Client: The target is a STAS/SEC14 domain-containing protein from Thalassotalea: MLNVTLQPNYGVVIFELDGQLSVQDFIHAAHKIDPYIDHAGGLKGGLVCVLGWPVWESFAAFSQHLAFIRNHHHHMAKVAIVSNSTSFKLFAPIYGTSLQCQIKCFAIDAIESGKDWILAD

The starting nanobody is: EVQLVESGGGLVQPGGSLTLSCAASGFTFSDYHMAWYRQAPGKKRELVAFISRRGNAHYMDSVKGRFTISRDNAKNSVYLQMNSLRAEDTAVYYCAARPNIMLPWSWGQGTLVTVSS

The two are predicted to dock like this:
Amino acid sequence: MLNVTLQPNYGVVIFELDGQLSVQDFIHAAHKIDPYIDHAGGLKGGLVCVLGWPVWESFAAFSQHLAFIRNHHHHMAKVAIVSNSTSFKLFAPIYGTSLQCQIKCFAIDAIESGKDWILAD
Amino acid sequence: EVQLVESGGGLVQPGGSLTLSCAASGFTFSDYHMAWYRQAPGKKRELVAFISRRGNAHYMDSVKGRFTISRDNAKNSVYLQMNSLRAEDTAVYYCAARPNIMLPWSWGQGTLVTVSS
Repeated sequence: MLNVTLQPNYGVVIFELDGQLSVQDFIHAAHKIDPYIDHAGGLKGGLVCVLGWPVWESFAAFSQHLAFIRNHHHHMAKVAIVSNSTSFKLFAPIYGTSLQCQIKCFAIDAIESGKDWILAD
Repeated sequence: EVQLVESGGGLVQPGGSLTLSCAASGFTFSDYHMAWYRQAPGKKRELVAFISRRGNAHYMDSVKGRFTISRDNAKNSVYLQMNSLRAEDTAVYYCAARPNIMLPWSWGQGTLVTVSS
């Protein structure tokens, strides 16, 4: 399940990753954020809240997730990863090898700090 | 209107067990994230355990292996099983609910847990 909340007044998108991911999850996410990116030229940042470790429903869902990352990472200046996992730093190498944005990790009870960091210059 | 009613608190000896319950009403329970917080005398309210709307649980380090959070969407209830209780677990325990991680928590009134000889 992927939940997407757009805050257009701040230019911030929030992703809640909560277990199993489908092709439709990424199609719905793109439909929700692409009009804003097209109109505004991009996002200040995204919060990626890992509430349940992602498990892809199919190989097609995995391929769609990779396509979503490829198509959208250039439109976000900062990415805050929110997780209480002891694997905090392991997230960054998986996503950070090719990324052109700043990435920082926050605890699940520190979500406002993550948003504040995205909005800071 | 979100309503949360905690129960199951009480006095228990060190090493004992308690189960806290939180009955929820006034919202679509399965769409909400749930949590237990606690506040000891003179301290800030702190997260104890979090359970996502999909049932994925997270714990603070001091309670891992001793506490278990669970939810029953059919009964609109969230539970905290507390085992191997210690004096440092003495606090008022609060049930909390929110529909997404960017909205403030709605709180219950709390239930007192006292761990003492």

Consultant: Every structure and effect on binding here is a computed prediction, not a measurement.

Client: The binder's Asn56, in CDR2, hydrogen-bonds to target Asp18 and touches target Gly52. Would mutating asparagine 56 to aspartate make the predicted hold firmer?

Consultant: No, less firm. No reliable bound arrangement emerges, perhaps because the new negative charge repels Asp18.

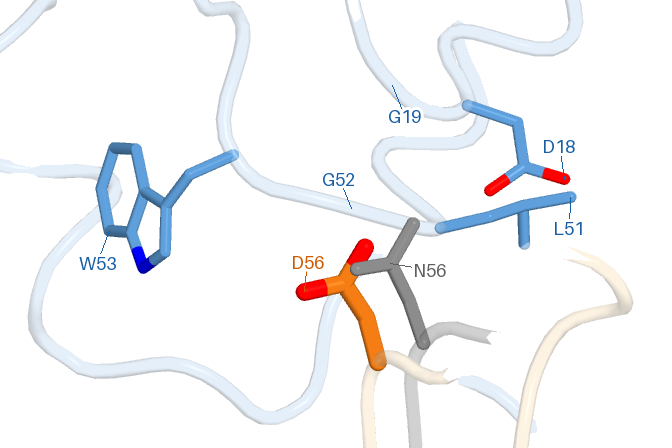
Asparagine 56 (gray) to aspartate (orange), with target residues including Asp18 and Gly52 in blue. Only one of the repeated predictions is pictured each time, with dashes for its possible hydrogen bonds; some don't hold up in repeat predictions, and the text doesn't count them.

Client: His58, in CDR2, bonds to the backbone of target Leu51 and touches that residue and Ile108. Would histidine 58 to threonine compromise the modelled hold?

Consultant: Unlikely; it stays about the same. Threonine touches target Asn84 instead, so the histidine's contacts seem dispensable. The running best keeps His58.

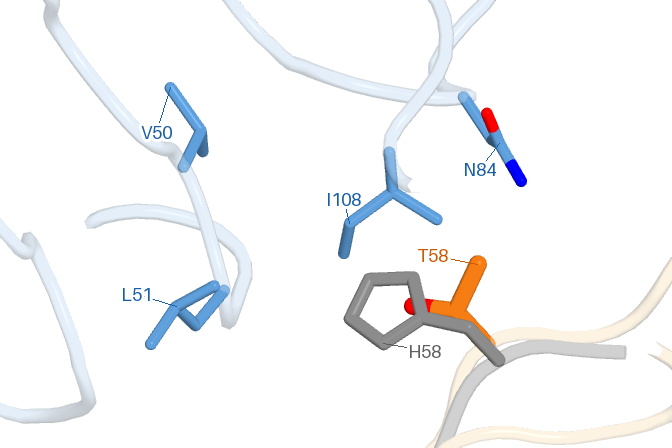
Histidine 58 to threonine, with target Leu51, Asn84 and Ile108.

Client: The binder's Ser52, in CDR2, hydrogen-bonds to target Asp18. With serine 52 to aspartate, would predicted binding get stronger?

Consultant: No, it weakens sharply, leaving no dependable pose. Two like charges probably meet where the hydrogen bond was.

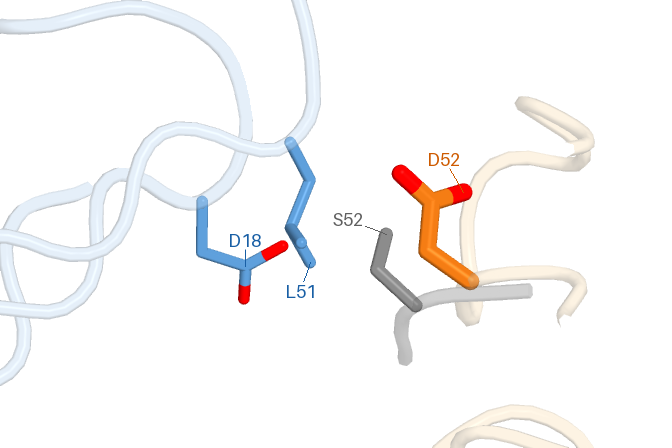
Serine 52 to aspartate, with target Asp18 and Leu51.

Client: His33, in CDR1, hydrogen-bonds to target Glu16. Could histidine 33 to valine cost some predicted grip?

Consultant: Yes, a great deal, and the binder's placement becomes uncertain. Valine's side chain cannot make that bond, which may be why.

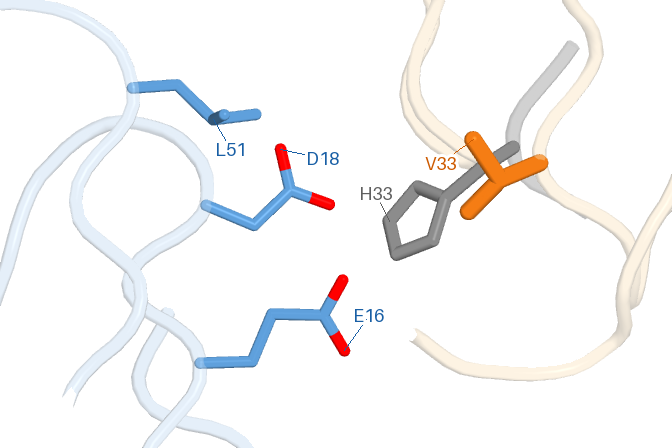
Histidine 33 to valine, with target Glu16, Asp18 and Leu51.

Client: Met102, in CDR3, rests against target Ile14 and Lys115. Gain, loss or no change from methionine 102 to arginine?

Consultant: A predicted loss, with no trustworthy pose. A positive charge plausibly suits neither greasy Ile14 nor positive Lys115.

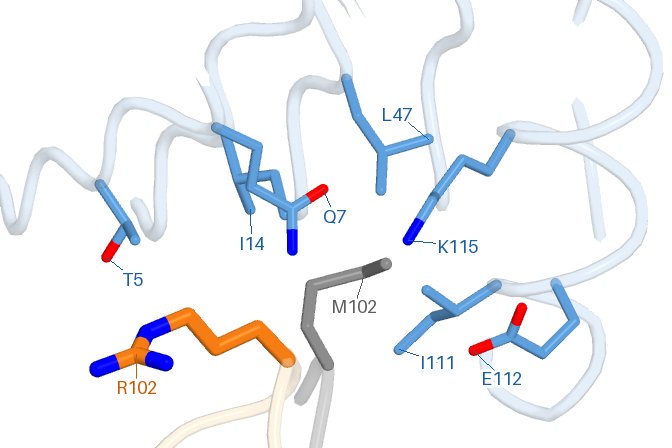
Methionine 102 to arginine, with target Ile14 and Lys115.

Client: Arg54, in CDR2, lies against target Met1 and Asp18. Would arginine 54 to alanine give a firmer modelled hold?

Consultant: Yes, firmer, and this variant becomes the running best. Ala54 still touches Asp18 and now bonds to it through its backbone, while binder Ser52 and Asn56 reach target Leu51. A smaller side chain may let the loop settle closer.

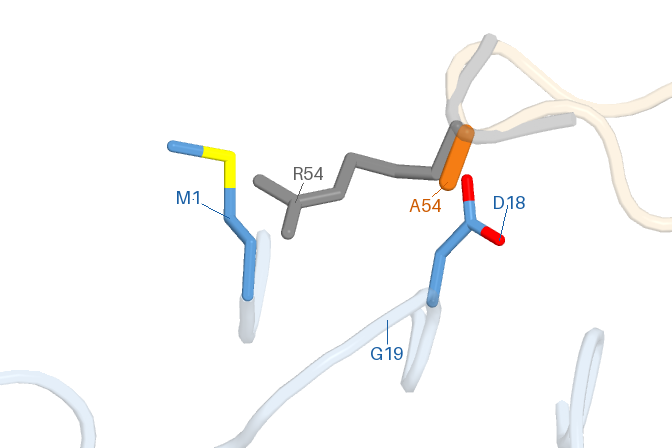
Arginine 54 to alanine, with target Met1 and Asp18.

Client: Arg53, in CDR2, forms a salt bridge with target Glu16. Would arginine 53 to isoleucine compromise the predicted hold?

Consultant: Unlikely; it is about unchanged, and Arg53 stays. Isoleucine touches target Met1 and its backbone bonds to target Asp18, perhaps offsetting the lost bridge.

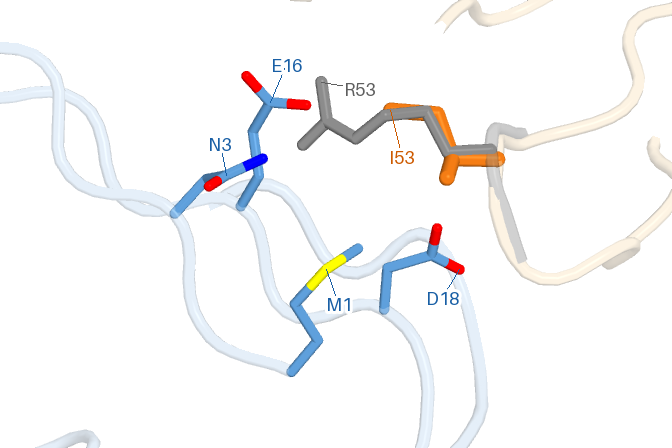
Arginine 53 to isoleucine, with target Met1, Glu16 and Asp18.

Client: Binder Ser52 now touches target Leu51 besides bonding to Asp18. With serine 52 to proline, would computed binding strengthen?

Consultant: No, it weakens. Proline keeps the Leu51 contact, but binder positions 52 and 56 both lose their bonds to Asp18, a likely cause.

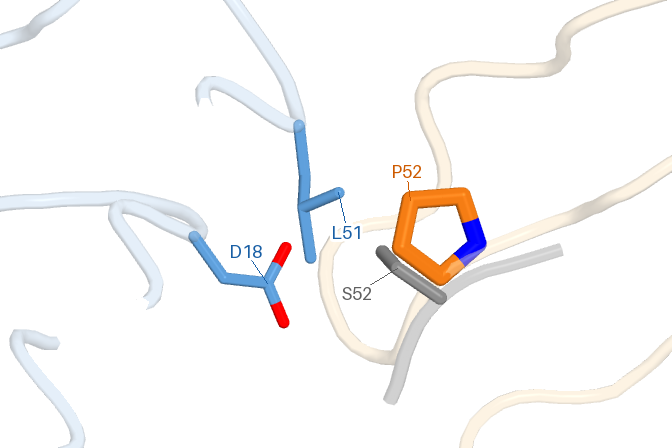
Serine 52 to proline, with target Asp18 and Leu51.

Client: Could methionine 102 to phenylalanine, where the binder meets target Ile14 and Lys115, cost some predicted grip?

Consultant: No, it stays much as before. The ring keeps both partners and adds target Gln7, Tyr10 and Val12, plus a backbone bond to Lys115. Another hydrophobic residue seems acceptable, but the extra contacts bring no clear benefit, so Met102 remains.

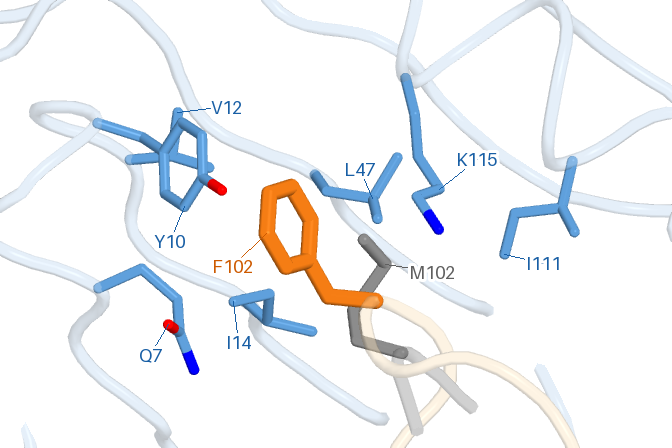
Methionine 102 to phenylalanine, with target Gln7, Tyr10, Val12, Ile14 and Lys115.

Client: Gain, loss or no change from serine 52 to leucine, replacing the binder's hydroxyl beside target Asp18 and Leu51?

Consultant: A large predicted loss, without a settled pose. Leucine gives up the bond to Asp18 and may crowd the site.

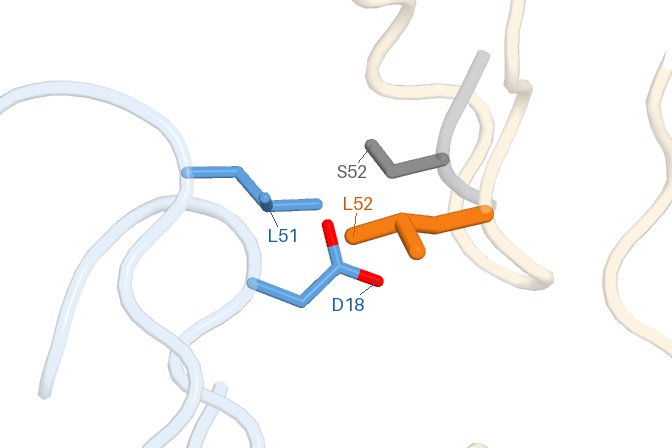
Serine 52 to leucine, with target Asp18 and Leu51.

Client: Would arginine 53 to phenylalanine, at the binder's salt bridge to target Glu16, make the modelled hold firmer?

Consultant: No, less firm. The ring touches target Met1 and Asp18, while binder Ser52 loses target Leu51 and binder Met102 loses target Lys115. Since isoleucine manages without the bridge, an awkward ring is the likelier explanation.

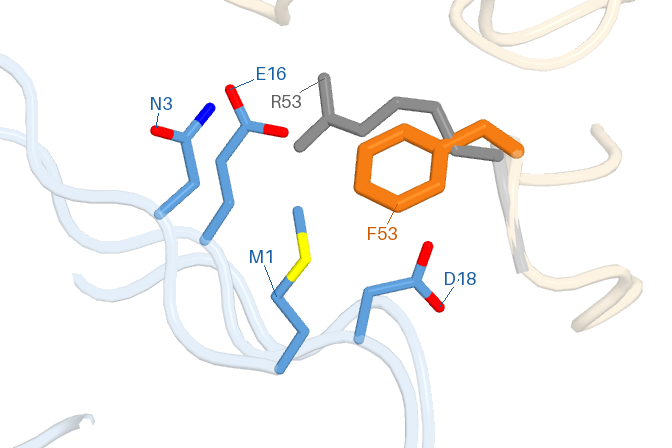
Arginine 53 to phenylalanine, with target Met1, Glu16 and Asp18.

Client: Ile101, in CDR3, nestles among target Ile14, Glu16, Cys49 and Ile111, with a backbone bond to Glu16. Would isoleucine 101 to leucine compromise the predicted hold?

Consultant: Unlikely; it tightens, and Leu101 joins Ala54 in the running best. Leucine keeps the bond and trades target Ile14 for Leu51, while binder Met102 reaches target Gln7. Branching farther from the backbone may fit this largely hydrophobic patch better.

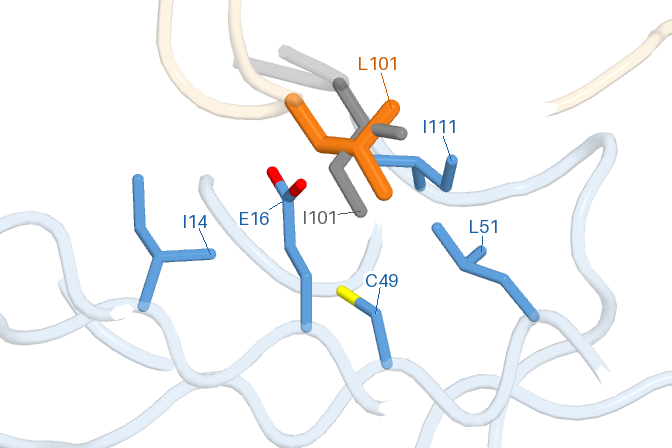
Isoleucine 101 to leucine, with target Ile14, Glu16, Cys49, Leu51 and Ile111.

Client: Binder Arg53 now has a backbone bond to target Asp18 alongside its Glu16 bridge. With arginine 53 to histidine, would predicted binding get stronger?

Consultant: No, it weakens. Histidine touches target Met1 and bonds to Asp18, but lacks the bridge. Again, a ring may fit poorly here.

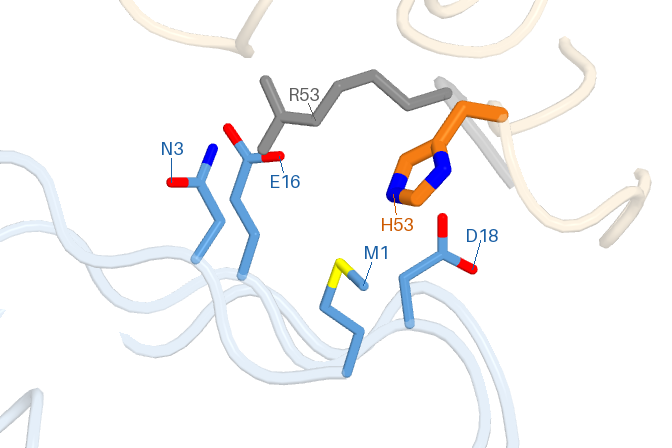
Arginine 53 to histidine, with target Met1, Glu16 and Asp18.

Client: Could serine 52 to glycine, at the binder's contact with target Asp18 and Leu51, cost some modelled grip?

Consultant: Yes, it loosens greatly, and no convincing pose remains. Glycine cannot crowd anything, which points to the missing hydroxyl or a floppier loop.

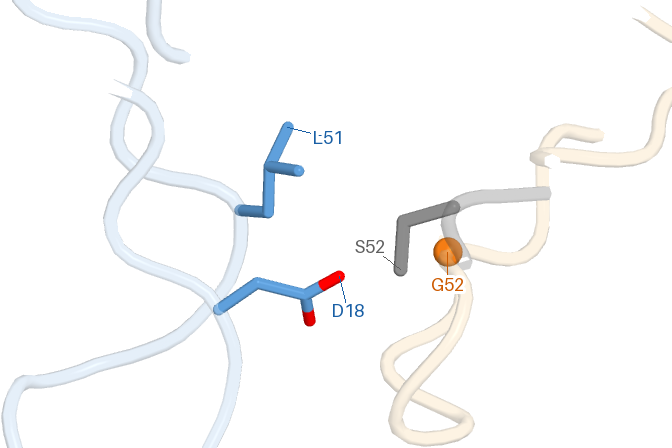
Serine 52 to glycine, with target Asp18 and Leu51.

Client: Leu103, in CDR3, has no consistent contact with the target. Gain, loss or no change from leucine 103 to glutamate?

Consultant: Essentially no predicted change, and Leu103 stays. Glutamate finds no lasting partner either, probably why its charge is tolerated.

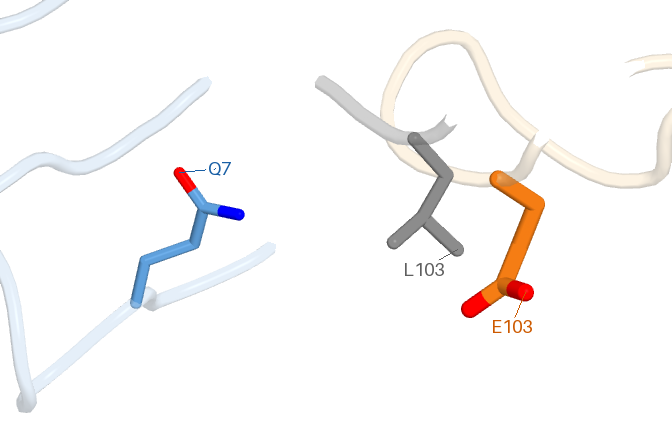
Leucine 103 to glutamate, with target Gln7.

Client: Would histidine 33 to tyrosine, at the binder's CDR1 hydrogen bond to target Glu16, give a firmer computed hold?

Consultant: No, less firm. Tyrosine also bonds to Glu16 and presses against it and target Leu51, but binder Leu101 loses its backbone bond to Glu16. The larger ring may disturb that arrangement.

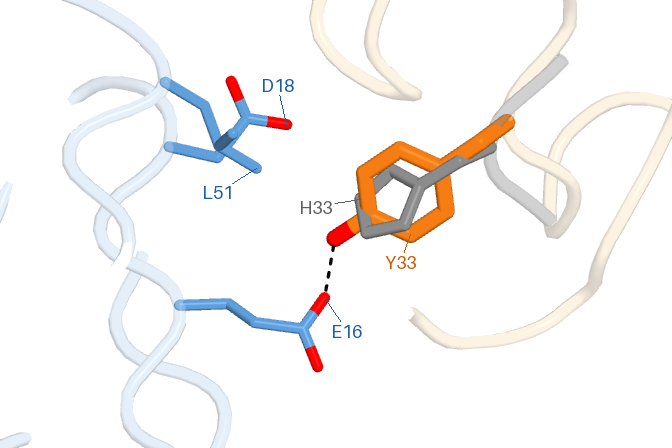
Histidine 33 to tyrosine, with target Glu16 and Leu51.

Client: Asn100, in CDR3, touches target Thr5. Would asparagine 100 to arginine compromise the predicted hold?

Consultant: Unlikely; it tightens, and Arg100 enters the running best. It lies against target Asn3, which binder Arg53 now hydrogen-bonds to while giving up its Glu16 bridge. Binder Met102 trades target Gln7 for Ile111, and binder Phe50 leaves target Leu51. The Asn3 contacts may help, though such mixed changes offer no clear explanation.

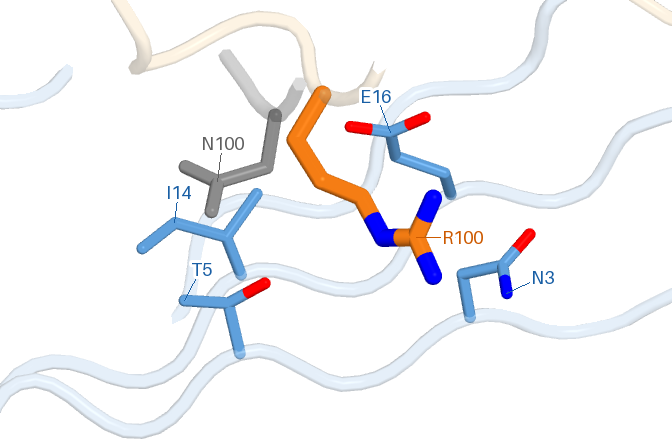
Asparagine 100 to arginine, with target Asn3, Thr5 and Glu16.

Client: If the binder carries serine 52 to arginine, replacing its link to target Asp18 and Leu51, does predicted binding strengthen?

Consultant: No, it weakens greatly, with no reliable placement. Although its charge complements Asp18, arginine is probably too long for the space.

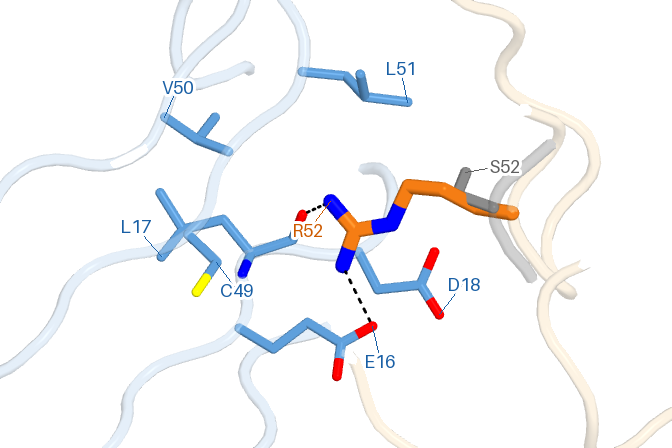
Serine 52 to arginine, with target Glu16, Asp18 and Leu51.

Client: Binder Ala54 touches target Asp18 and bonds to it through the backbone. Could alanine 54 to tyrosine cost some modelled grip?

Consultant: Yes, it loosens. Tyrosine keeps those contacts and adds target Gly19, but binder Arg53 loses its bond to target Asn3. As with arginine at 54, bulk may hinder the loop's fit.

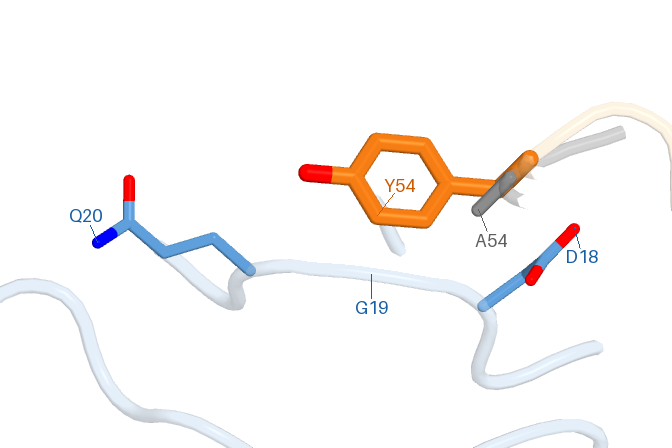
Alanine 54 to tyrosine, with target Asp18 and Gly19.

Client: Which variant is best overall?

Consultant: The one combining arginine 54 to alanine, isoleucine 101 to leucine and asparagine 100 to arginine. It is predicted to bind far better than the start, with moderate confidence in its modelled interface: EVQLVESGGGLVQPGGSLTLSCAASGFTFSDYHMAWYRQAPGKKRELVAFISRAGNAHYMDSVKGRFTISRDNAKNSVYLQMNSLRAEDTAVYYCAARPRLMLPWSWGQGTLVTVSS

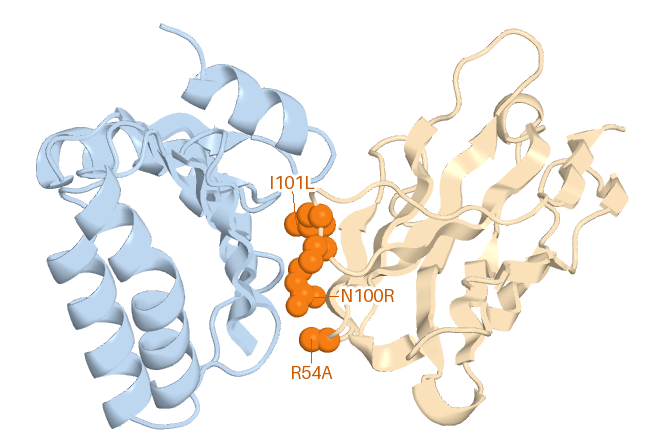
The final complex, with the target pale blue, the binder pale orange and the side chains that differ from the start as orange spheres.

Client: What does this target want from a binder?

Consultant: The predictions favor well-fitted hydrogen bonds to target Glu16 and Asp18, beside hydrophobic packing. Glu16 is met by the binder's His33 and the backbone of Leu101. Asp18 is met by the binder's Ser52, Asn56 and the backbone at 53 and 54. Serine's small hydroxyl side chain looks especially important, since every replacement tried fares worse.

They also favor binder leucine at 101 against target Cys49, Leu51 and Ile111, and methionine or phenylalanine at 102 against target Ile14 and Lys115. Small alanine suits binder position 54, and arginine suits 100, near target Asn3. Binder positions 58 and 103 each tolerate the one mutation tried.

On the binder, they disfavor aspartate at 52 or 56, valine or tyrosine at 33, rings at 53, bulk at 54 and arginine at 102. Added contacts alone do not ensure better predicted binding.